# Mutations in a minibinder against a DUF551 domain-containing protein

The target was a DUF551 domain-containing protein from a marine sediment metagenome.

Target sequence: MNECKWISADHLPPNVDYGWSDRVLICQFKPGDLHPMLLLASYNFPSGEWRSAMGIIENVTHWQPLPDYPREEGR

Starting binder sequence: MRRLSERERGERELDEAAERMMEKLERLAKEVEDDKAARELARYLRKEVESSGLSPAYKADLISILREIERRGLEAFRRFLEIWRRNRQ

Computed backbone of the complex, before any changes:
């Protein structure tokens, strides 16, 4: 019973990499859409833009964090 | 000369891979006329991305696009082509 919730894009993911957020799942919902499109993107604070593998994504309405993968950074 | 961060280097590699994937989608766009065709093409390309030499993070980015096409069919296919074409100007 996971209660991951969509966060409004009025609240941005944190700046964790020199002006970039971590990658998150975004929800793009253009006027007239019946359903949102879901894809991965990061927010760039200097530009104010959401960027995906296809470039700038407009009309981002919501986002949610991705689960962290286990990482074993040297011991 | 500006020092390239590891992120900047990775972004270039991902951009090149995304360009190759989207060029394939665009070439075959005339043959994709319904949801079934869109999903089948996306599944085929996802298999190619999964077998590629890209890092897992970059594969995840590309696979997220292809999985959305598998989920939404033609609507997603057309949307991502539109986004890509607009960003290539």
């Amino acid at each position: 019973m996971n209660e991951c919730k969509w966060i409004s894009a009025d609240h941005l993911p944190p700046n964790v990499d020199y002006g970039w957020s971590d990658r998150v799942l975004i929800c793009q919902f253009k006027p007239g859409d019946l359903h949102p499109m879901l894809l991965l993107a990061s927010y760039n604070f200097p530009s104010g833009e959401w960027r995906s593998a296809m470039g700038i994504i407009e009309n981002v309405t919501h986002w949610q964090p991705l689960p962290d993968y286990p990482r074993e950074e040297g011991r | 000369m500006r020092r390239l961060s590891e992120r900047e280097r990775g972004e270039r590699e991902l951009d090149e891979a995304a360009e190759r994937m989207m060029e394939k989608l665009e070439r075959l766009a005339k043959e994709v006329e319904d949801d079934k065709a869109a999903r089948e093409l996306a599944r085929y390309l996802r298999k190619e991305v999964e077998s590629s030499g890209l890092s897992p993070a970059y594969k995840a980015d590309l696979i997220s696009i292809l999985r959305e096409i598998e989920r939404r069919g033609l609507e997603a296919f057309r949307r991502f082509l539109e986004i890509w074409r607009r960003n290539r100007q």

All structures and outcomes described here were computed, not measured.

Step 1. Predicted binding was impaired by the binder mutations p.Glu68Asp/p.Ala76Val/p.Ile83Met. In helix 3, Glu68 had hydrogen-bonded to the backbone of target Leu38, which the shorter aspartate may have failed to reach. In helix 4, Ala76 had grazed target Met37, and Ile83 had rested on target Met54 and Ile57. The variant could not be placed reliably, and no single mutation could be blamed.

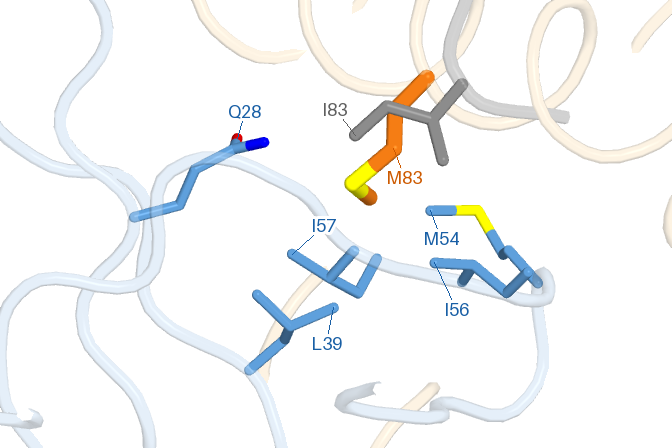
Binder p.Ile83Met overlaid on the earlier pose near target Met54 and Ile57, with the old side chain gray, the new one orange and target residues blue. These views use one predicted model apiece and draw its polar contacts as dashes; the description keeps to bonds found in a majority of the models.

Step 2. Adding p.Ala57Val/p.Ser64Pro/p.Ile83Phe to the starting binder was expected to weaken binding. Ala57 had brushed target Arg23, while Ser64 had hydrogen-bonded to the backbone of target Leu40. Proline lacks that hydroxyl and may have distorted helix 3, and Phe83 brought extra bulk. No dependable binding geometry emerged to separate these effects.

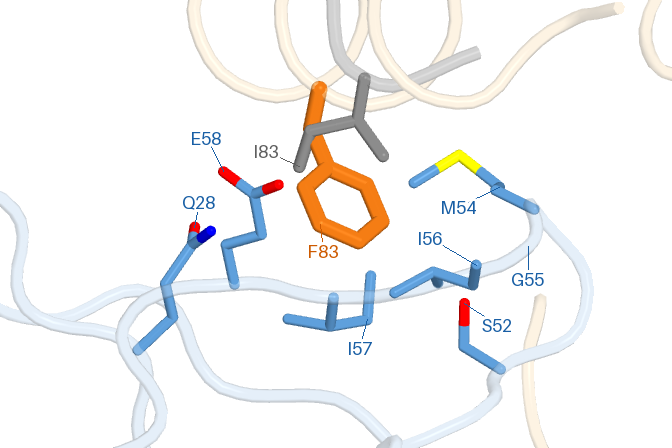
Binder p.Ile83Phe overlaid on the earlier pose near target Met54, Gly55 and Ile57.

Step 3. The computed outcome of p.Leu14Phe/p.Met22Arg/p.Arg72Ala was a less stable complex. In helix 1, Leu14 and Met22 had covered target Ala53 and Met54, respectively, while Arg72 in helix 3 had bonded to the backbone of target Pro36. The new arrangement was uncertain, but placing a charge against methionine and removing a hydrogen bond were both plausible costs.

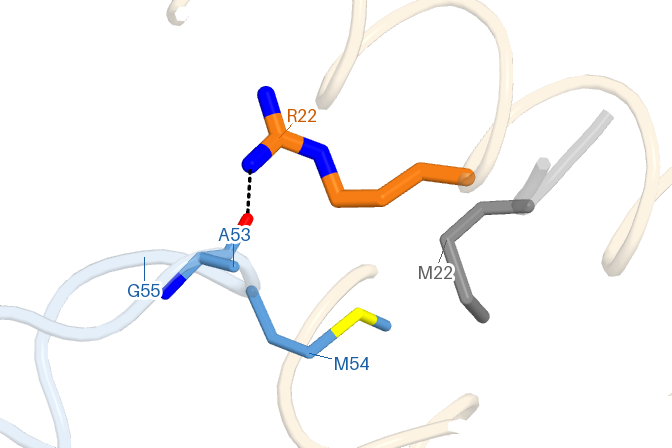
Binder p.Met22Arg beside target Ala53, Met54 and Gly55.

Step 4. For p.Met22Phe, the prediction read as a large gain in affinity. Phenylalanine lay against target Met54, as methionine had, and binder Arg71 gained a contact with target Leu38. A rigid aromatic face probably suited the sulfur-bearing target side chain better than a flexible chain did. This variant became the best design so far.

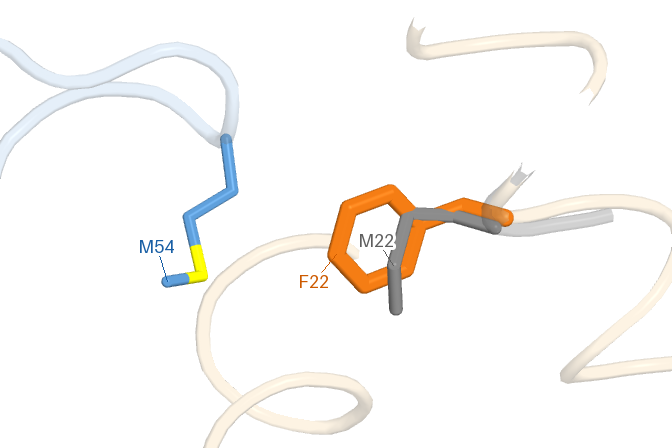
Binder p.Met22Phe beside target Met54.

Step 5. With p.Glu11Ala/p.Phe22Asp/p.Phe80Asp, the binder was predicted to hold the target far less firmly. Glu11 had only skimmed target Trp20, but both phenylalanines had pressed on target Met54, with Phe80 of helix 4 also meeting target Met37. The variant found no convincing placement, probably because carboxylates are costly to bury against nonpolar side chains.

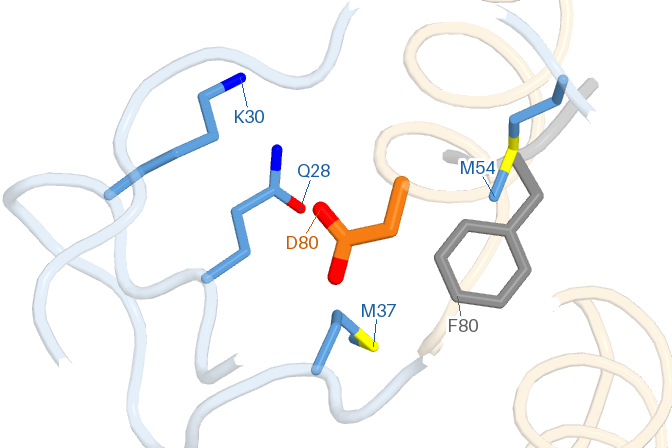
Binder p.Phe80Asp overlaid on the earlier pose near target Met37 and Met54.

Step 6. Modelled binding under p.Glu68Arg/p.Arg71Val/p.Arg79Val was severely impaired. Glu68 and Arg71 had engaged target Leu38, and Arg79 in helix 4 had formed a salt bridge with target Asp33. The new contacts were uncertain, but arginine was unlikely to replace glutamate as a hydrogen-bond acceptor, and valine could not form an ion pair.

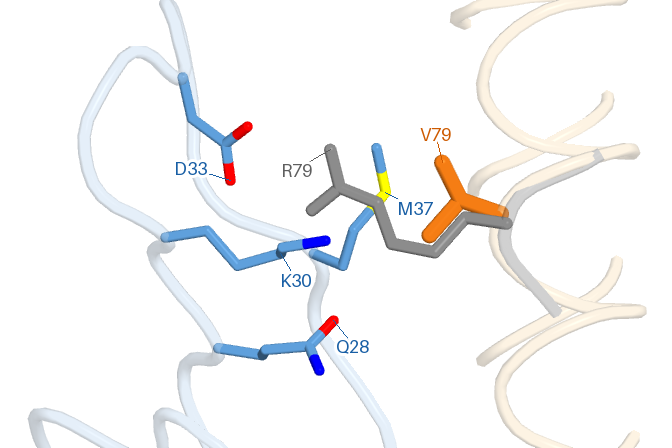
Binder p.Arg79Val overlaid on the earlier pose near target Lys30, Asp33 and Met37.

Step 7. Adding p.Glu8Gln/p.Asp61Glu/p.Arg72His was expected to tighten binding. Glu61 in helix 3 kept aspartate's salt bridge to target Arg23 and also reached target Leu40 and Ala53, hydrogen-bonding to the latter's backbone. His72 retained contact with target His35 and added Met37, while Gln8 lightly touched target Trp20. Binder Ser64 lost its hydrogen bond. Glutamate's extra length may have helped, though it was not tested alone. All three mutations were carried forward.

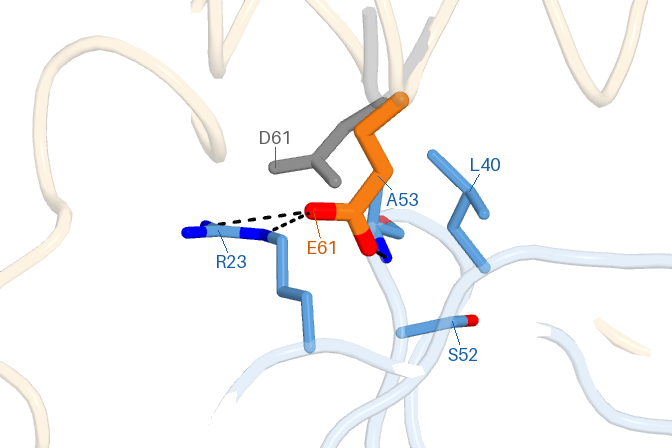
Binder p.Asp61Glu among target Arg23, Leu40, Ser52 and Ala53.

Step 8. The predicted effect of p.Arg7Lys/p.Glu11Asp/p.Ile65Val was to destabilize the complex. Position 7 remained marginal to the interface, but shortening Glu11 removed a salt bridge it had acquired with target Arg23. Val65 in helix 3 still met target Met54, although it may have filled the space less fully than isoleucine.

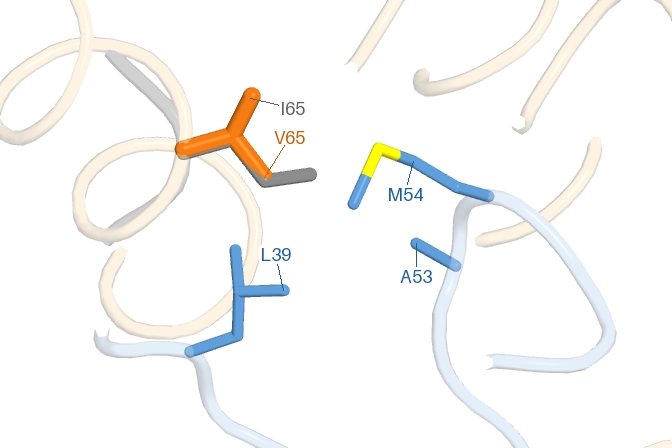
Binder p.Ile65Val near target Leu39, Ala53 and Met54.

Step 9. For p.Leu14Gln/p.Glu61Ser/p.Ile65Thr, the computation pointed to a large loss of affinity. Leu14 and Ile65 had offered nonpolar surfaces to target Ala53 and Met54, and Glu61 had paired with target Arg23. No trustworthy arrangement emerged, plausibly because the mutations both made the hydrophobic face more polar and removed a complementary charge.

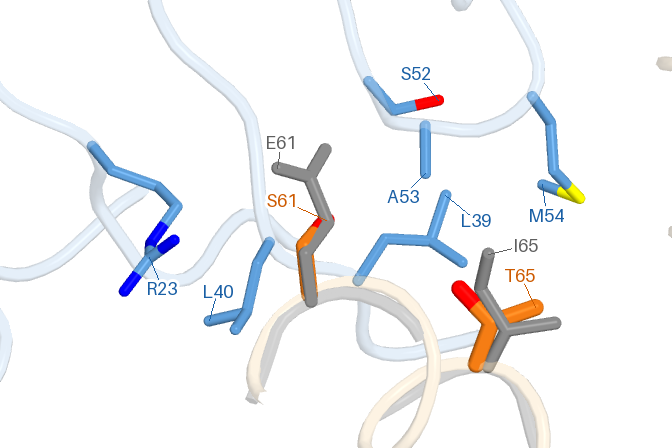
Binder p.Glu61Ser/p.Ile65Thr near target Arg23, Ala53 and Met54.

Step 10. With p.Tyr58Asn, the modelled binder held the target about as firmly as before. Tyr58 in helix 3 had scarcely reached target Arg23, whereas asparagine hydrogen-bonded to it, as did the backbone of binder Ala57. Binder Glu11 lost its salt bridge to the same arginine, so the gains and losses may have cancelled. The mutation was not retained at this step.

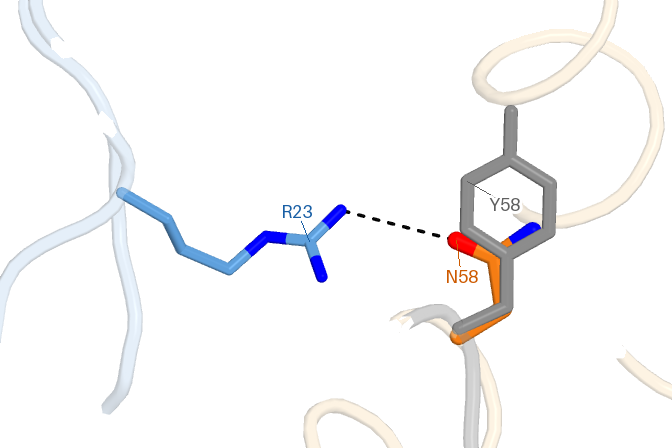
Binder p.Tyr58Asn beside target Arg23.

Step 11. Predicted binding under p.Leu14His/p.Tyr58Arg/p.Ser64Asp was greatly impaired. Leu14 had lain against target Ala53, Tyr58 near target Arg23, and Ser64 against target Leu40. The variant's position was unresolved, but repulsion between arginines and the burial of polar or charged groups were possible penalties.

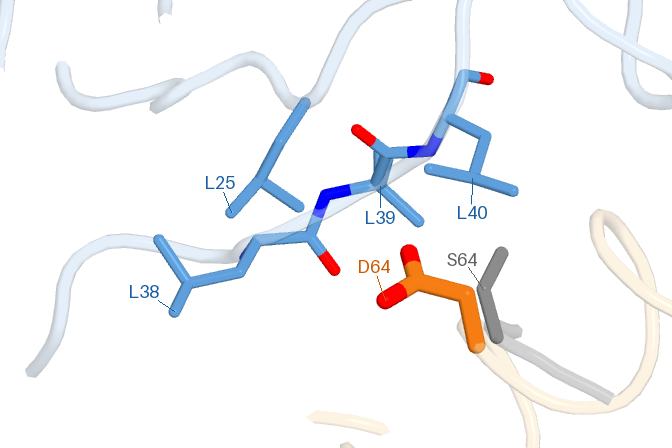
Binder p.Ser64Asp overlaid on the earlier pose near target Leu38, Leu39 and Leu40.

Step 12. Adding p.Ser5Met/p.Gln8Trp/p.Glu61Thr was expected to make binding much weaker. Ser5, in a loop, had made no lasting contact, and Gln8 had only grazed target Trp20. Losing the charge and reach of Glu61 toward target Arg23 and Ala53 was therefore the likeliest cause, although there was no reliable structure to support this.

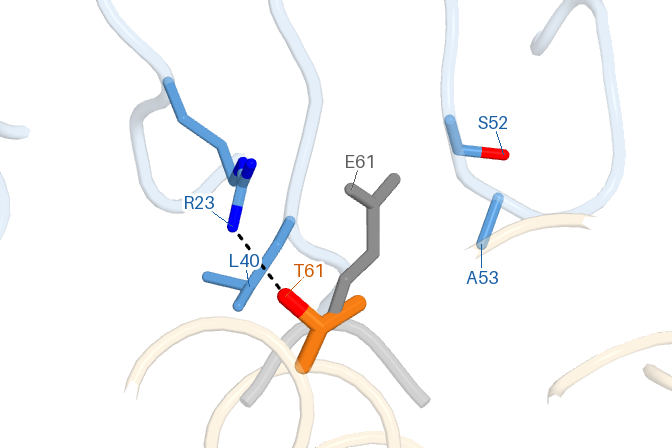
Binder p.Glu61Thr among target Arg23, Leu40, Ser52 and Ala53.

Step 13. The computed outcome of p.Asp15Ala/p.Tyr58Asn/p.Ser64Thr was a more stable complex. Ser64 had touched target Leu40, and threonine, with its added methyl group, also reached target Leu39. Asn58 again bonded to target Arg23, and binder Arg7 gained a salt bridge to target Asp17. Position 15 made no persistent contact either way, though alanine may have steadied helix 1. Since p.Tyr58Asn alone had been roughly neutral, the gain probably required at least one of its companions. This variant became the best design so far.

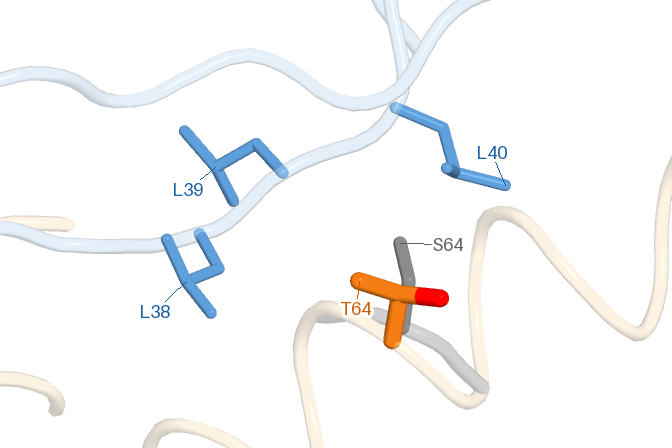
Binder p.Ser64Thr beside target Leu38, Leu39 and Leu40.

Step 14. For p.Arg7Tyr/p.Ile65Trp/p.Ile83Phe, the prediction indicated a steep fall in affinity. Tyr7 stayed against target Trp20 but lacked the salt bridge to target Asp17. Trp65 and Phe83 touched more of the target than the isoleucines had, yet the binder shifted, parting its Ala18 and Phe22 from target Ala53 and Met54. The larger rings may have wedged helix 1 away.

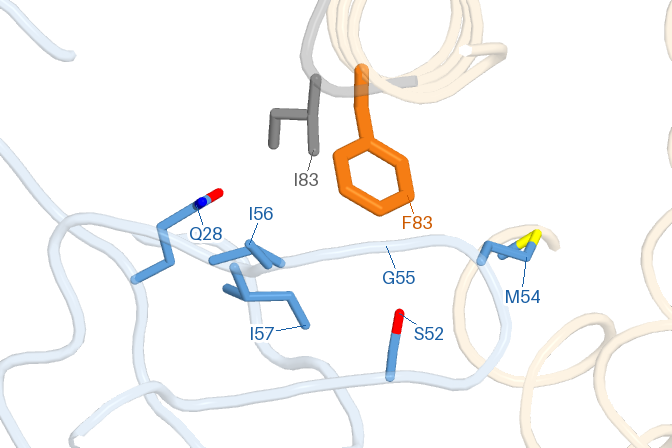
Binder p.Ile83Phe near target Met54, Gly55 and Ile57.

Step 15. With p.Ala18Ile, the binder was predicted to grip the target far less firmly. Ala18 in helix 1 had sat against target Ala53, and isoleucine extended to target Met54 as well. In helix 4, however, Trp84 lost contact with target Met54, and Asn87 no longer nestled against target Ile56. The branched side chain probably overfilled a tight space.

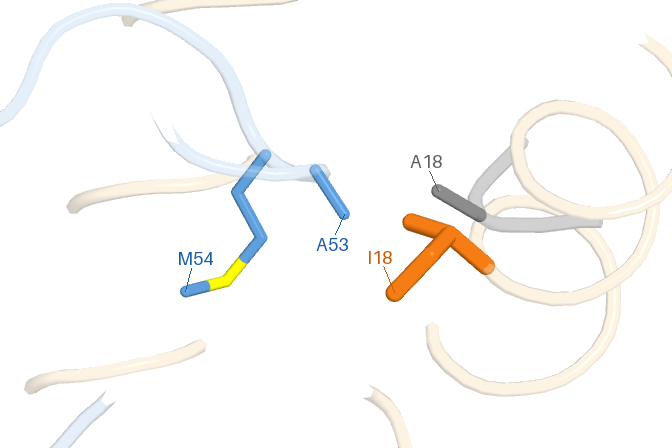
Binder p.Ala18Ile beside target Ala53 and Met54.

Step 16. Modelled binding under p.Glu61Pro/p.Ile65Met/p.Glu68Gln was strongly impaired. Met65 and Gln68 preserved their predecessors' contacts, but Pro61 made neither the salt bridge to target Arg23 nor the bond to the backbone of target Ala53. Binder Glu75 also lost its bond to the backbone of target His35. These losses, perhaps with helix strain from proline, offered a likely explanation.

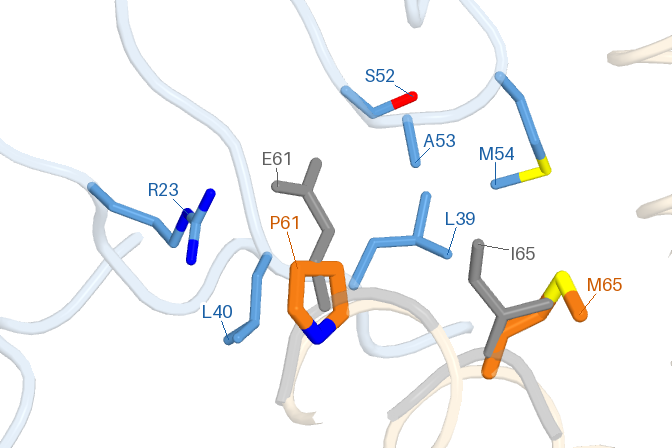
Binder p.Glu61Pro/p.Ile65Met near target Arg23, Leu40, Ala53 and Met54.

The best design overall came from step 13 and was predicted to bind far better than the starting binder, with a confidently modelled interface. It carried p.Glu8Gln/p.Asp15Ala/p.Met22Phe/p.Tyr58Asn/p.Asp61Glu/p.Ser64Thr/p.Arg72His.

Final binder sequence: MRRLSERQRGERELAEAAERMFEKLERLAKEVEDDKAARELARYLRKEVESSGLSPANKAELITILREIERHGLEAFRRFLEIWRRNRQ

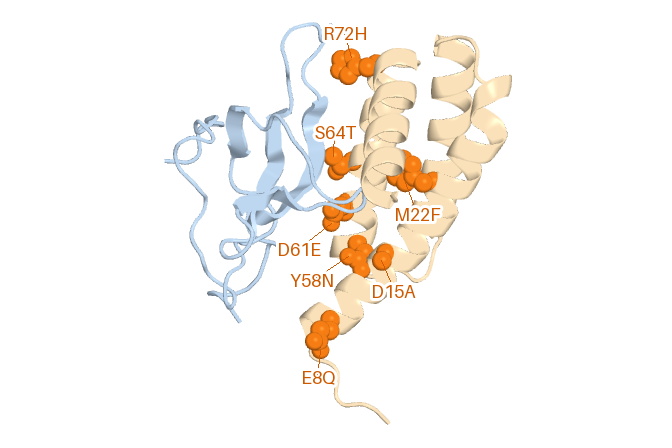
The final complex, with the target pale blue, the binder pale orange and side chains that differ from the start shown as orange spheres.

The predictions favored a closely fitted nonpolar enclosure around target Met54, formed by binder Phe22, Ile65, Phe80, Ile83 and Trp84, with Leu14 and Ala18 covering target Ala53. Single mutations gave the clearest evidence: an aromatic ring was preferred to methionine at position 22, and a small side chain to isoleucine at position 18.

Around this core, the favored binder had a long acidic side chain at 61 to span target Arg23 and Ala53, and a compact, uncharged threonine at 64 against target Leu39 and Leu40. It kept Glu68 bonded to the backbone of target Leu38, with His72, Glu75 and Arg79 along target residues 33 to 37. Support for these features came only from combined mutations or modelled contacts. The predictions argued against charge or excess bulk in the core, proline in helix 3, and the loss of Glu61's polar contacts. Touching more of the target was no advantage when it displaced neighbors that already fitted.